Student: What is the target, and where does the binder sit on it?

Tutor: The target is an enamine/imine deaminase. A 67-residue minibinder lays its first strand alongside the target's N-terminal strand and rests its helix against that strand and the end of a neighbouring helix. All structures and binding effects here are computed, not measured.

Student: The target sequence is: MSIYRHKQGARLAEAVVSNGLIFLAGQVPENTDADARGQTENVLAQIDALLAELDSDKTKIVDVTIFLASLADYDAMNAAWDAWVPAGNVPARATVEAKLANPAWKVEIKLVAAR

The starting binder is: VKYLSSKQREALRRAVRKAFAIAEKYEKKGKDVEITVVVDGDVATFTFTVTAKDGTVKVFTLRVNLN

Structure prediction before any mutation:
Amino acid sequence: MSIYRHKQGARLAEAVVSNGLIFLAGQVPENTDADARGQTENVLAQIDALLAELDSDKTKIVDVTIFLASLADYDAMNAAWDAWVPAGNVPARATVEAKLANPAWKVEIKLVAAR
Amino acid sequence: VKYLSSKQREALRRAVRKAFAIAEKYEKKGKDVEITVVVDGDVATFTFTVTAKDGTVKVFTLRVNLN
């Protein structure tokens, strides 16, 4: 069984590939002054870039967990998500409220994609 | 990712694809492969750790200039 650790740092790798599946590290926004929609758009763009580095794409995402700092942002997050998610290739998804490691983050997304 | 140009990201993607092919070749021979990648500046360093069924380990690296 092969394990591939992409952009490994001291505490985590940006992604780990095993058994044909890509496990991304939690993706967090860089635009912390933006609203929840803008932060979600930024996170989704980072996901696109990281999957492309791994020779994959969003049509191969199978499982997604979305963490929101506040469920009041549910509709704003979905506005970004609905504009981005590939028709016909939607992943399994859960959305929950959680206190995030940085109080400026309104959203964090963890996901698994196929190669 | 955000510190790499579009051209550098494409070079990294090609290198990643090659690393996957190398791992597949060893797996077809019944070996386990662990790969780690570190990107530092313009260089991606891929370290392959190959473990045979008898526990013998071989380690080698590939260094890819992303420019």

Each design is compared with the best so far, the parent. Would Y3H with T36V disrupt binding?

Tutor: No, predicted binding improves, and this design becomes the parent. Binder position 3, in a loop, makes no lasting contact as either residue. On the first strand, V36 lies against target R5 and Q8, as threonine did. Valine suits a strand, but the contacts don't explain the gain or show which mutation supplies it.

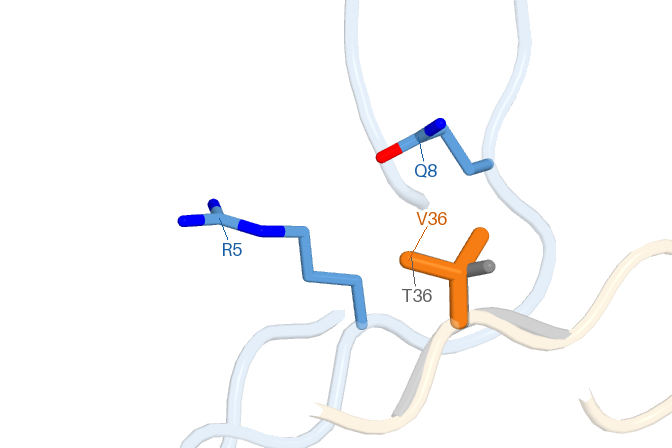
T36V beside target R5 and Q8, with the old side chain gray, the new one orange and target residues blue. The close-ups each come from a single predicted structure, whose polar contacts are dashed; the description keeps to bonds found in a majority of the models.

Student: Are V1D, R17N and E34L likely to make the binder stickier?

Tutor: No, predicted binding is about the same, so the parent stays. At the binder's tip, D1 meets target K7 but nears the like charge of target E14. On the helix, N17 trades a salt bridge to target D55 for hydrogen bonds to D55 and R115. On the strand, L34 trades a salt bridge to target R5 for packing against I3 and R5. These exchanges may roughly balance.

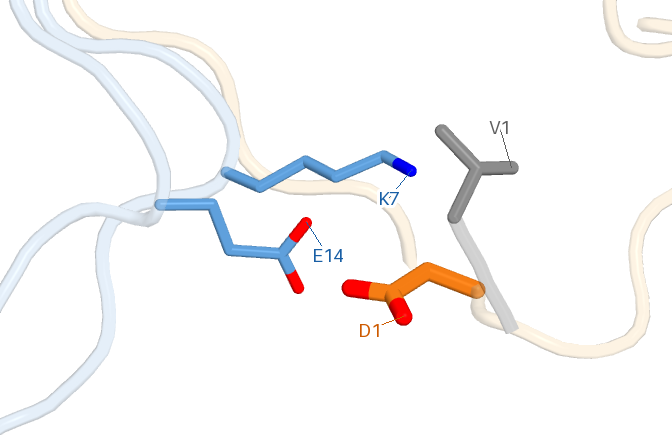
V1D near target K7 and E14, with the old binder laid onto the new pose.

Student: Do V1D and E34L alone weaken or strengthen the grip?

Tutor: Neither, the modelled grip is essentially unchanged. Binder D1 only grazes the target, like the valine before it, and L34 again rests on target I3 and R5. Comparing this design with the previous one suggests that R17N makes little difference here.

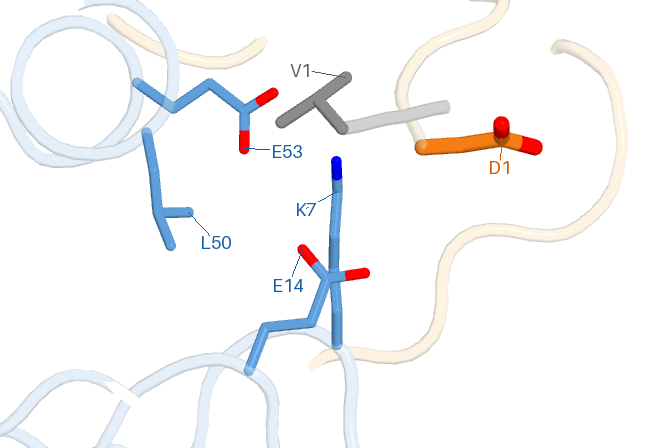
V1D with target K7, E14, L50 and E53.

Student: Would K2Y, F20L and F46M disrupt binding?

Tutor: No, binding looks undisturbed in the prediction. Binder position 2 loses a faint contact with target E30, and position 46, on the second strand, lets go of target Y4. On the helix, L20 still covers target Y4 and R115, so leucine seems a workable hydrophobic substitute for the ring.

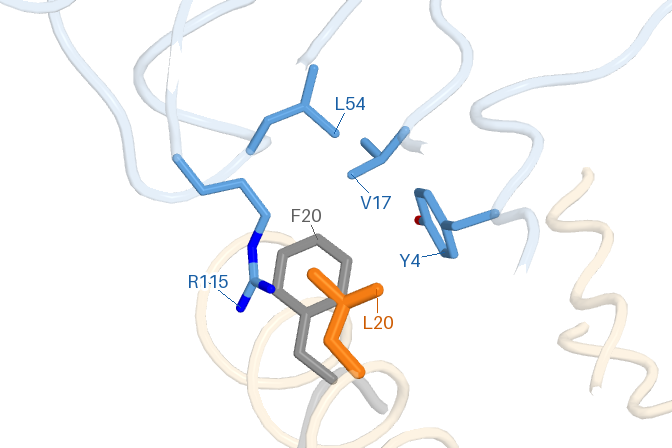
F20L among target Y4, V17, L54 and R115.

Student: Are V16M, R17K and F46M likely to make it stickier?

Tutor: No, it is predicted to be less sticky. Binder K17 keeps the salt bridge to target D55, while M46 loses target Y4, a loss tolerated in the previous design. On the helix, M16 keeps target Y4 and L54 and extends to D55. Methionine may be too long for that space, though its effect isn't isolated.

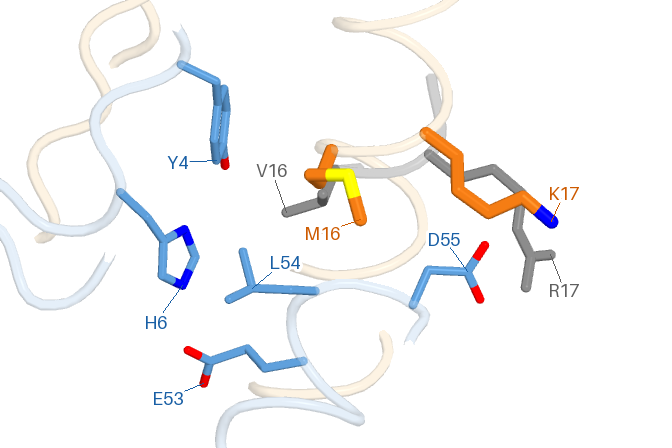
V16M and R17K with target Y4, L54 and D55.

Student: Do L4Y and L12V loosen or tighten the hold?

Tutor: Neither, the computed hold is about the same. The binder's new loop tyrosine hydrogen-bonds to target K7 and leans on E53, and the binder's N-terminus picks up target E30. On the helix, the shorter V12 keeps target E53 but loses H6, and binder V16 slips off target Y4. Gains in the loop may offset losses along the helix.

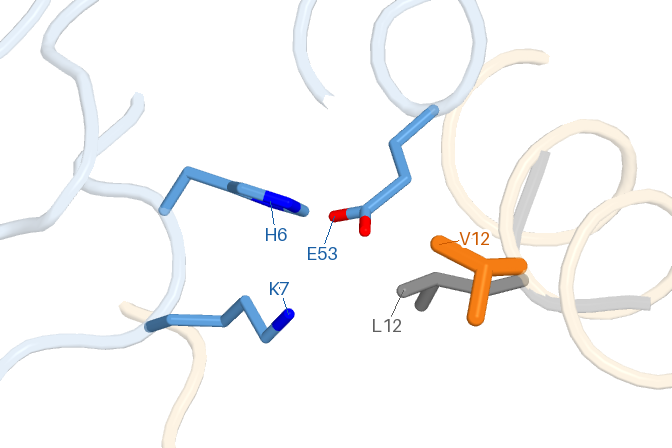
L12V beside target H6, K7 and E53.

Student: Would A23I with E34R disrupt binding?

Tutor: Yes, predicted binding is badly disrupted, with no reliable placement of the binder. In the parent, helix residue A23 just brushes target S2, and E34 pairs with target R5. Isoleucine could crowd the first spot, and arginine would put two positive charges together at the second. Either or both could be responsible.

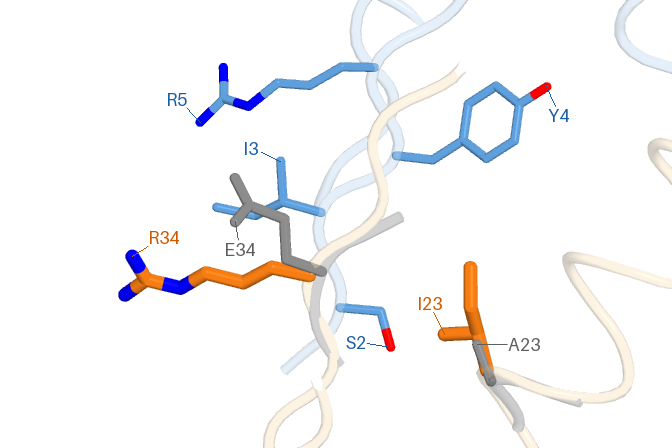
E34R and A23I near target S2, I3, Y4 and R5, with the variant laid onto the parent's pose.

Student: Are D32L, V33F and V37Y likely to make the binder stickier?

Tutor: No, it is expected to be far less sticky, and its position on the target becomes uncertain. All three lie on the pairing strand. In the parent, D32 hydrogen-bonds to the backbone of target M1, V33 pairs backbones with target M1 and I3, and V37 does so with target R5, K7 and Q8. Losing a polar side chain while adding two bulky rings may stop the strands lining up.

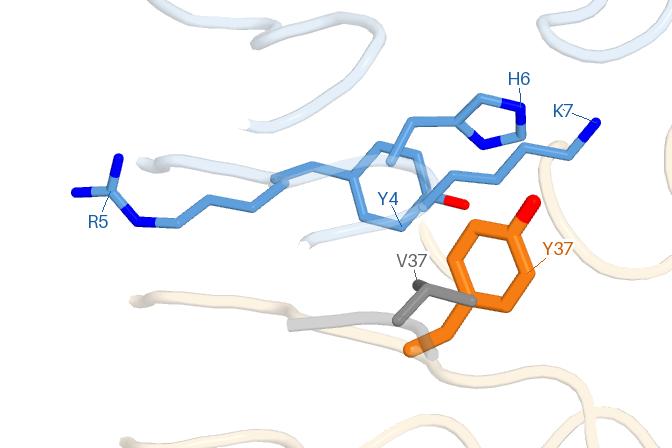
V37Y with target Y4, R5, H6 and K7.

Student: Do L12K, V16I and E27R weaken or strengthen the grip?

Tutor: They greatly weaken the predicted grip, leaving no trustworthy bound arrangement. Along the parent's helix, L12 rests on target H6 and E53, V16 on target Y4 and L54, and E27 hydrogen-bonds to target S2. Lysine brings charge to a packing position, isoleucine adds bulk, and arginine cannot accept hydrogen bonds as glutamate does. Any of these might contribute.

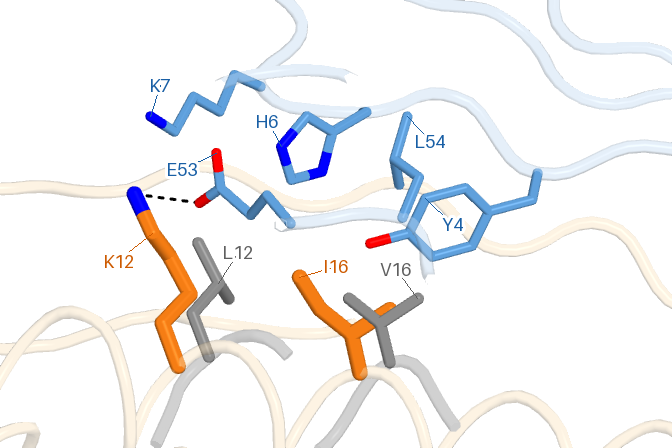
V16I and L12K with target Y4, H6, E53 and L54.

Student: Would L12Y with F46L disrupt binding?

Tutor: Yes, modelled binding is weaker. Binder Y12 keeps target H6 and E53 and adds K7, while L46 no longer reaches target Y4. Since an earlier design tolerates losing that contact, an awkward fit of the larger tyrosine is plausible, although leucine at 46 could also matter.

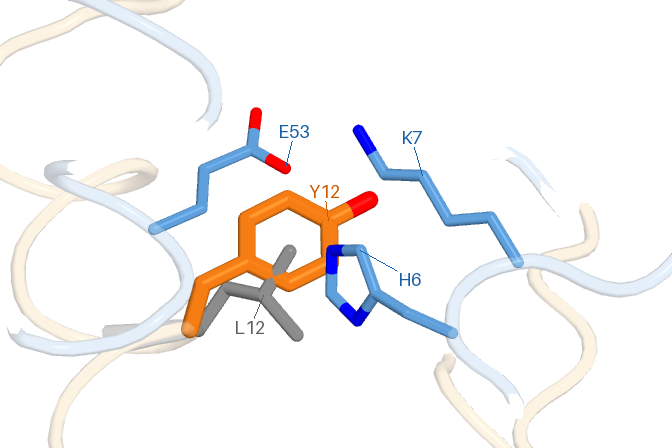
L12Y beside target H6, K7 and E53.

Student: Are V16E and F20L likely to make it stickier?

Tutor: No, the prediction is far less sticky. Binder E16 hydrogen-bonds to target Y4 and H6 but leaves L54. Binder L20 loses target R115, and binder L12 loses target E53. F20L is tolerated in another design, so suspicion falls on V16E: burying a carboxylate in a hydrophobic patch can cost more than its hydrogen bonds repay.

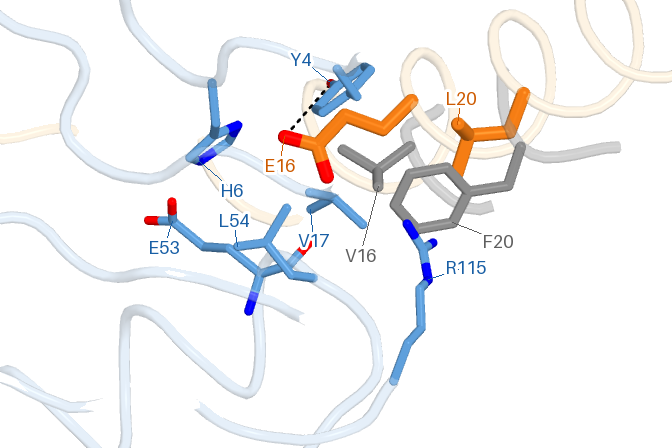
V16E and F20L with target Y4, H6, L54 and R115.

Student: Do L12N and R13F loosen or tighten the hold?

Tutor: They loosen the computed hold sharply. Binder N12 hardly reaches target H6 and E53. Its helix neighbour R13 lies along target A52, E53 and D55 in the parent, with a salt bridge to D55, whereas F13 merely touches D55. This acidic helix end probably suits a long positive side chain with a hydrophobic one beside it.

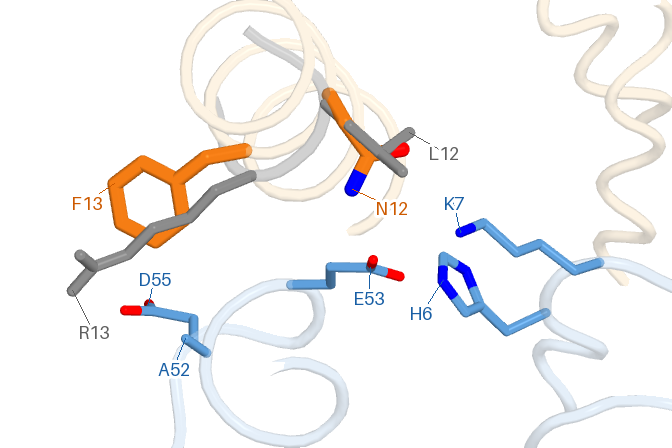
R13F and L12N with target H6, A52, E53 and D55.

Student: Would K2G, F20P and E34K disrupt binding?

Tutor: Yes, severely in the prediction, which finds no dependable complex. Binder K2 has little contact to lose. Proline, however, removes the ring covering target Y4 and R115 and may kink the helix, while K34 would face target R5 with a like charge. Their shares can't be separated.

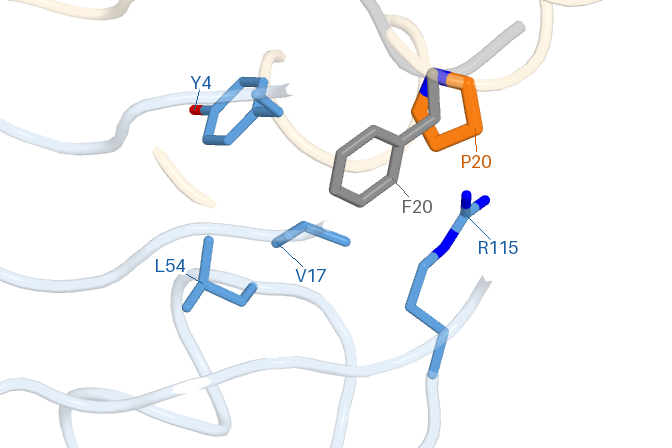
F20P near target Y4, V17, L54 and R115, with the variant laid onto the parent's pose.

Student: Are E34D and I35L likely to make the binder stickier?

Tutor: No, it is predicted to be much less sticky. The shorter binder D34 gives up the salt bridge to target R5 and hydrogen-bonds to the backbone of target I3. Binder L35 keeps its strand pairing and its contact with target Y4, while binder E27 comes off target M1. Designs with E34L lose the same bridge harmlessly, so the contacts explain little. Both new residues favor strands less than the old ones, which may matter.

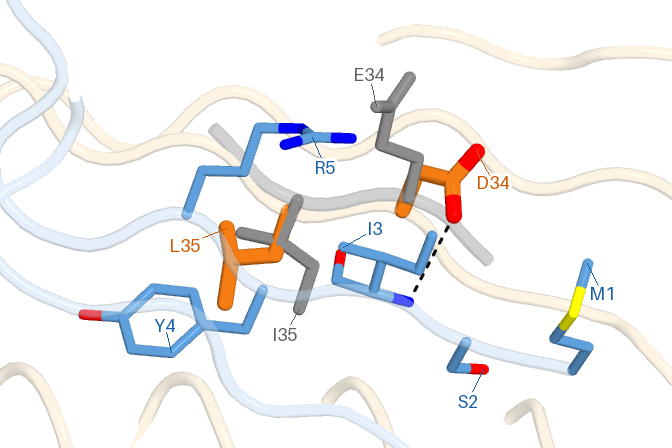
I35L and E34D along target M1, S2, I3, Y4 and R5.

Student: Do V16L and V37F weaken or strengthen the grip?

Tutor: They weaken the modelled grip. Binder L16 still meets target Y4 and L54, and F37 keeps its backbone bonds while spreading onto target H6 and K7. Binder L12 loses target H6, though, so the larger side chains may be displacing existing packing.

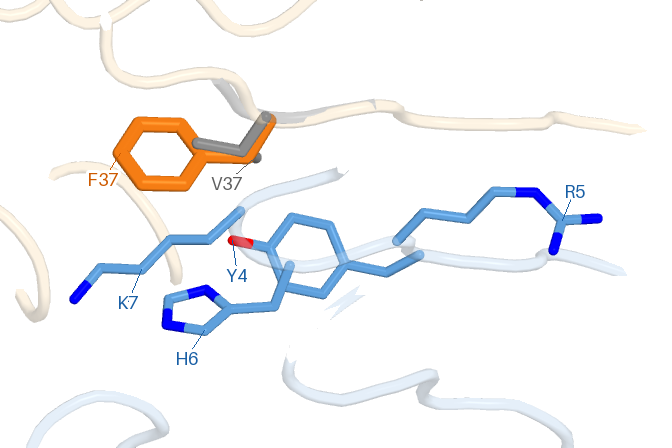
V37F with target Y4, R5, H6 and K7.

Student: Would R9V, V16I and V33Y disrupt binding?

Tutor: Yes, predicted binding falls steeply. On the helix, V9 cannot make arginine's salt bridge to target E53, and I16 loses target L54. On the strand, Y33 touches target S2 but no longer pairs with M1. Binder L12, R13 and E27 also shed contacts, suggesting a shift across the interface.

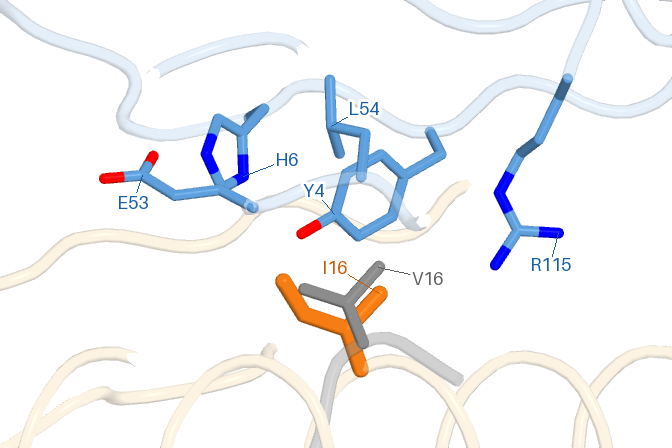
V16I with target Y4, H6, E53 and L54.

Student: Are F20A and D32S likely to make it stickier?

Tutor: No, it is expected to be far less sticky. Binder A20 loses target Y4 and scarcely reaches R115, and S32 drops the hydrogen bond to target M1. Binder H3 gains one to target E30, apparently without compensating. Alanine probably leaves a gap that leucine can fill, though D32S may share the blame.

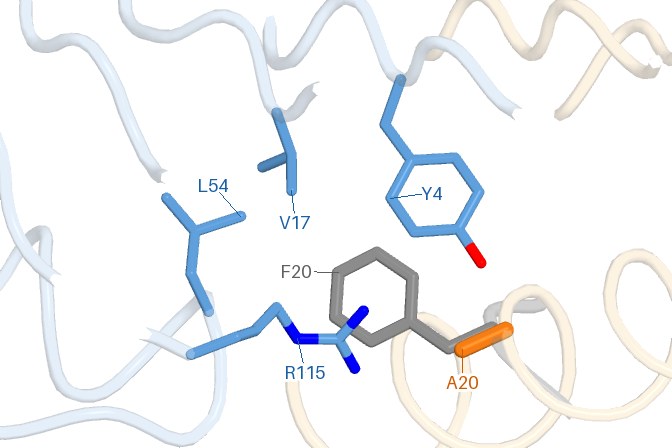
F20A among target Y4, V17, L54 and R115.

Student: Do E27N and V36T loosen or tighten the hold?

Tutor: Neither, the computed hold barely differs. Binder N27 still hydrogen-bonds to target S2 and now bonds to the backbone of M1, so the charge seems dispensable. Restoring binder T36 keeps the contacts with target R5 and Q8. The parent still carries only Y3H and T36V.

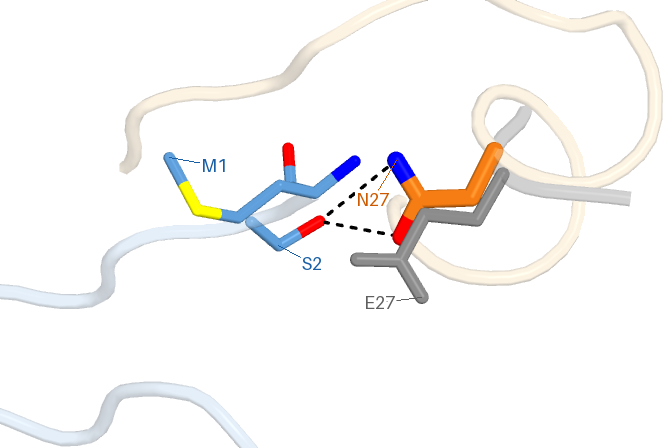
E27N beside target M1 and S2.

Student: Would R17N, E34L and V37N disrupt binding?

Tutor: No, they enhance predicted binding, and all three are kept. Binder N17 replaces its salt bridge with hydrogen bonds to target D55 and R115, and L34 leaves target R5 to rest on I3. Binder N37 retains valine's strand pairing and contact with target Y4, adding a hydrogen bond to the backbone of target K7. Binder F20 gains target V17, while binder V16 loses target L54. R17N and E34L are neutral alongside V1D, which points to V37N, though it never appears alone.

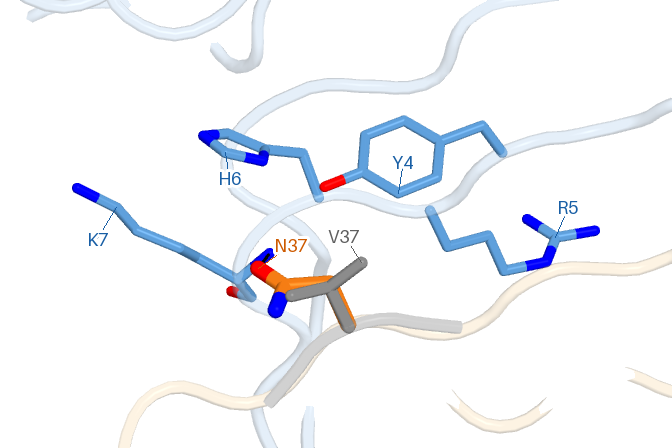
V37N with target Y4, R5, H6 and K7.

Student: Which design is best overall?

Tutor: This last one, with Y3H, R17N, E34L, T36V and V37N. It is predicted to bind far better than the start, with a confidently modelled interface. Its sequence is: VKHLSSKQREALRRAVNKAFAIAEKYEKKGKDVLIVNVVDGDVATFTFTVTAKDGTVKVFTLRVNLN

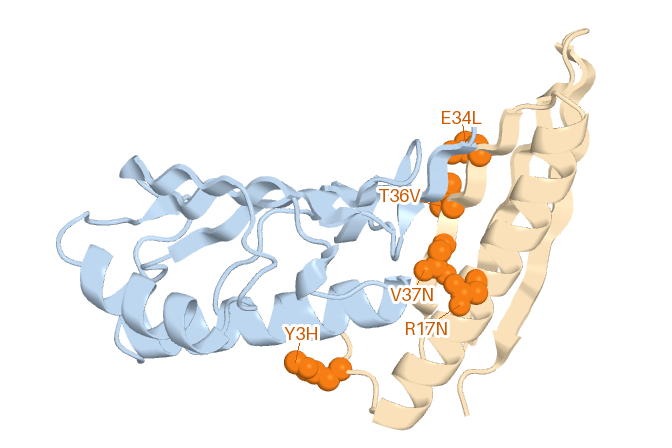
The final complex, with the target pale blue, the binder pale orange and side chains that differ from the start as orange spheres.

Student: What does this target want from a binder?

Tutor: The predictions favor a binder strand, positions 32 to 37, paired with target M1 through Q8. They favor keeping D32 and the beta-branched V33 and I35, with glutamate or leucine at 34, valine or threonine at 36, and a compact residue at 37, apparently best an asparagine that can bond to the target backbone.

On the binder helix, they favor modest hydrophobic side chains at 12 and 16, leucine and valine, against target H6 and Y4, and a larger one at 20 over target Y4 and R115. Binder R9 and R13 complement target E53 and D55, while positions 17 and 27 accept neutral hydrogen-bonding residues.

Because the mutations come in groups, the warnings are inferences. The predictions disfavor extra bulk or charge at binder position 16, lysine, asparagine or tyrosine at 12, alanine or proline at 20, aromatic rings at 33 or 37, and a positive charge at 34 facing target R5.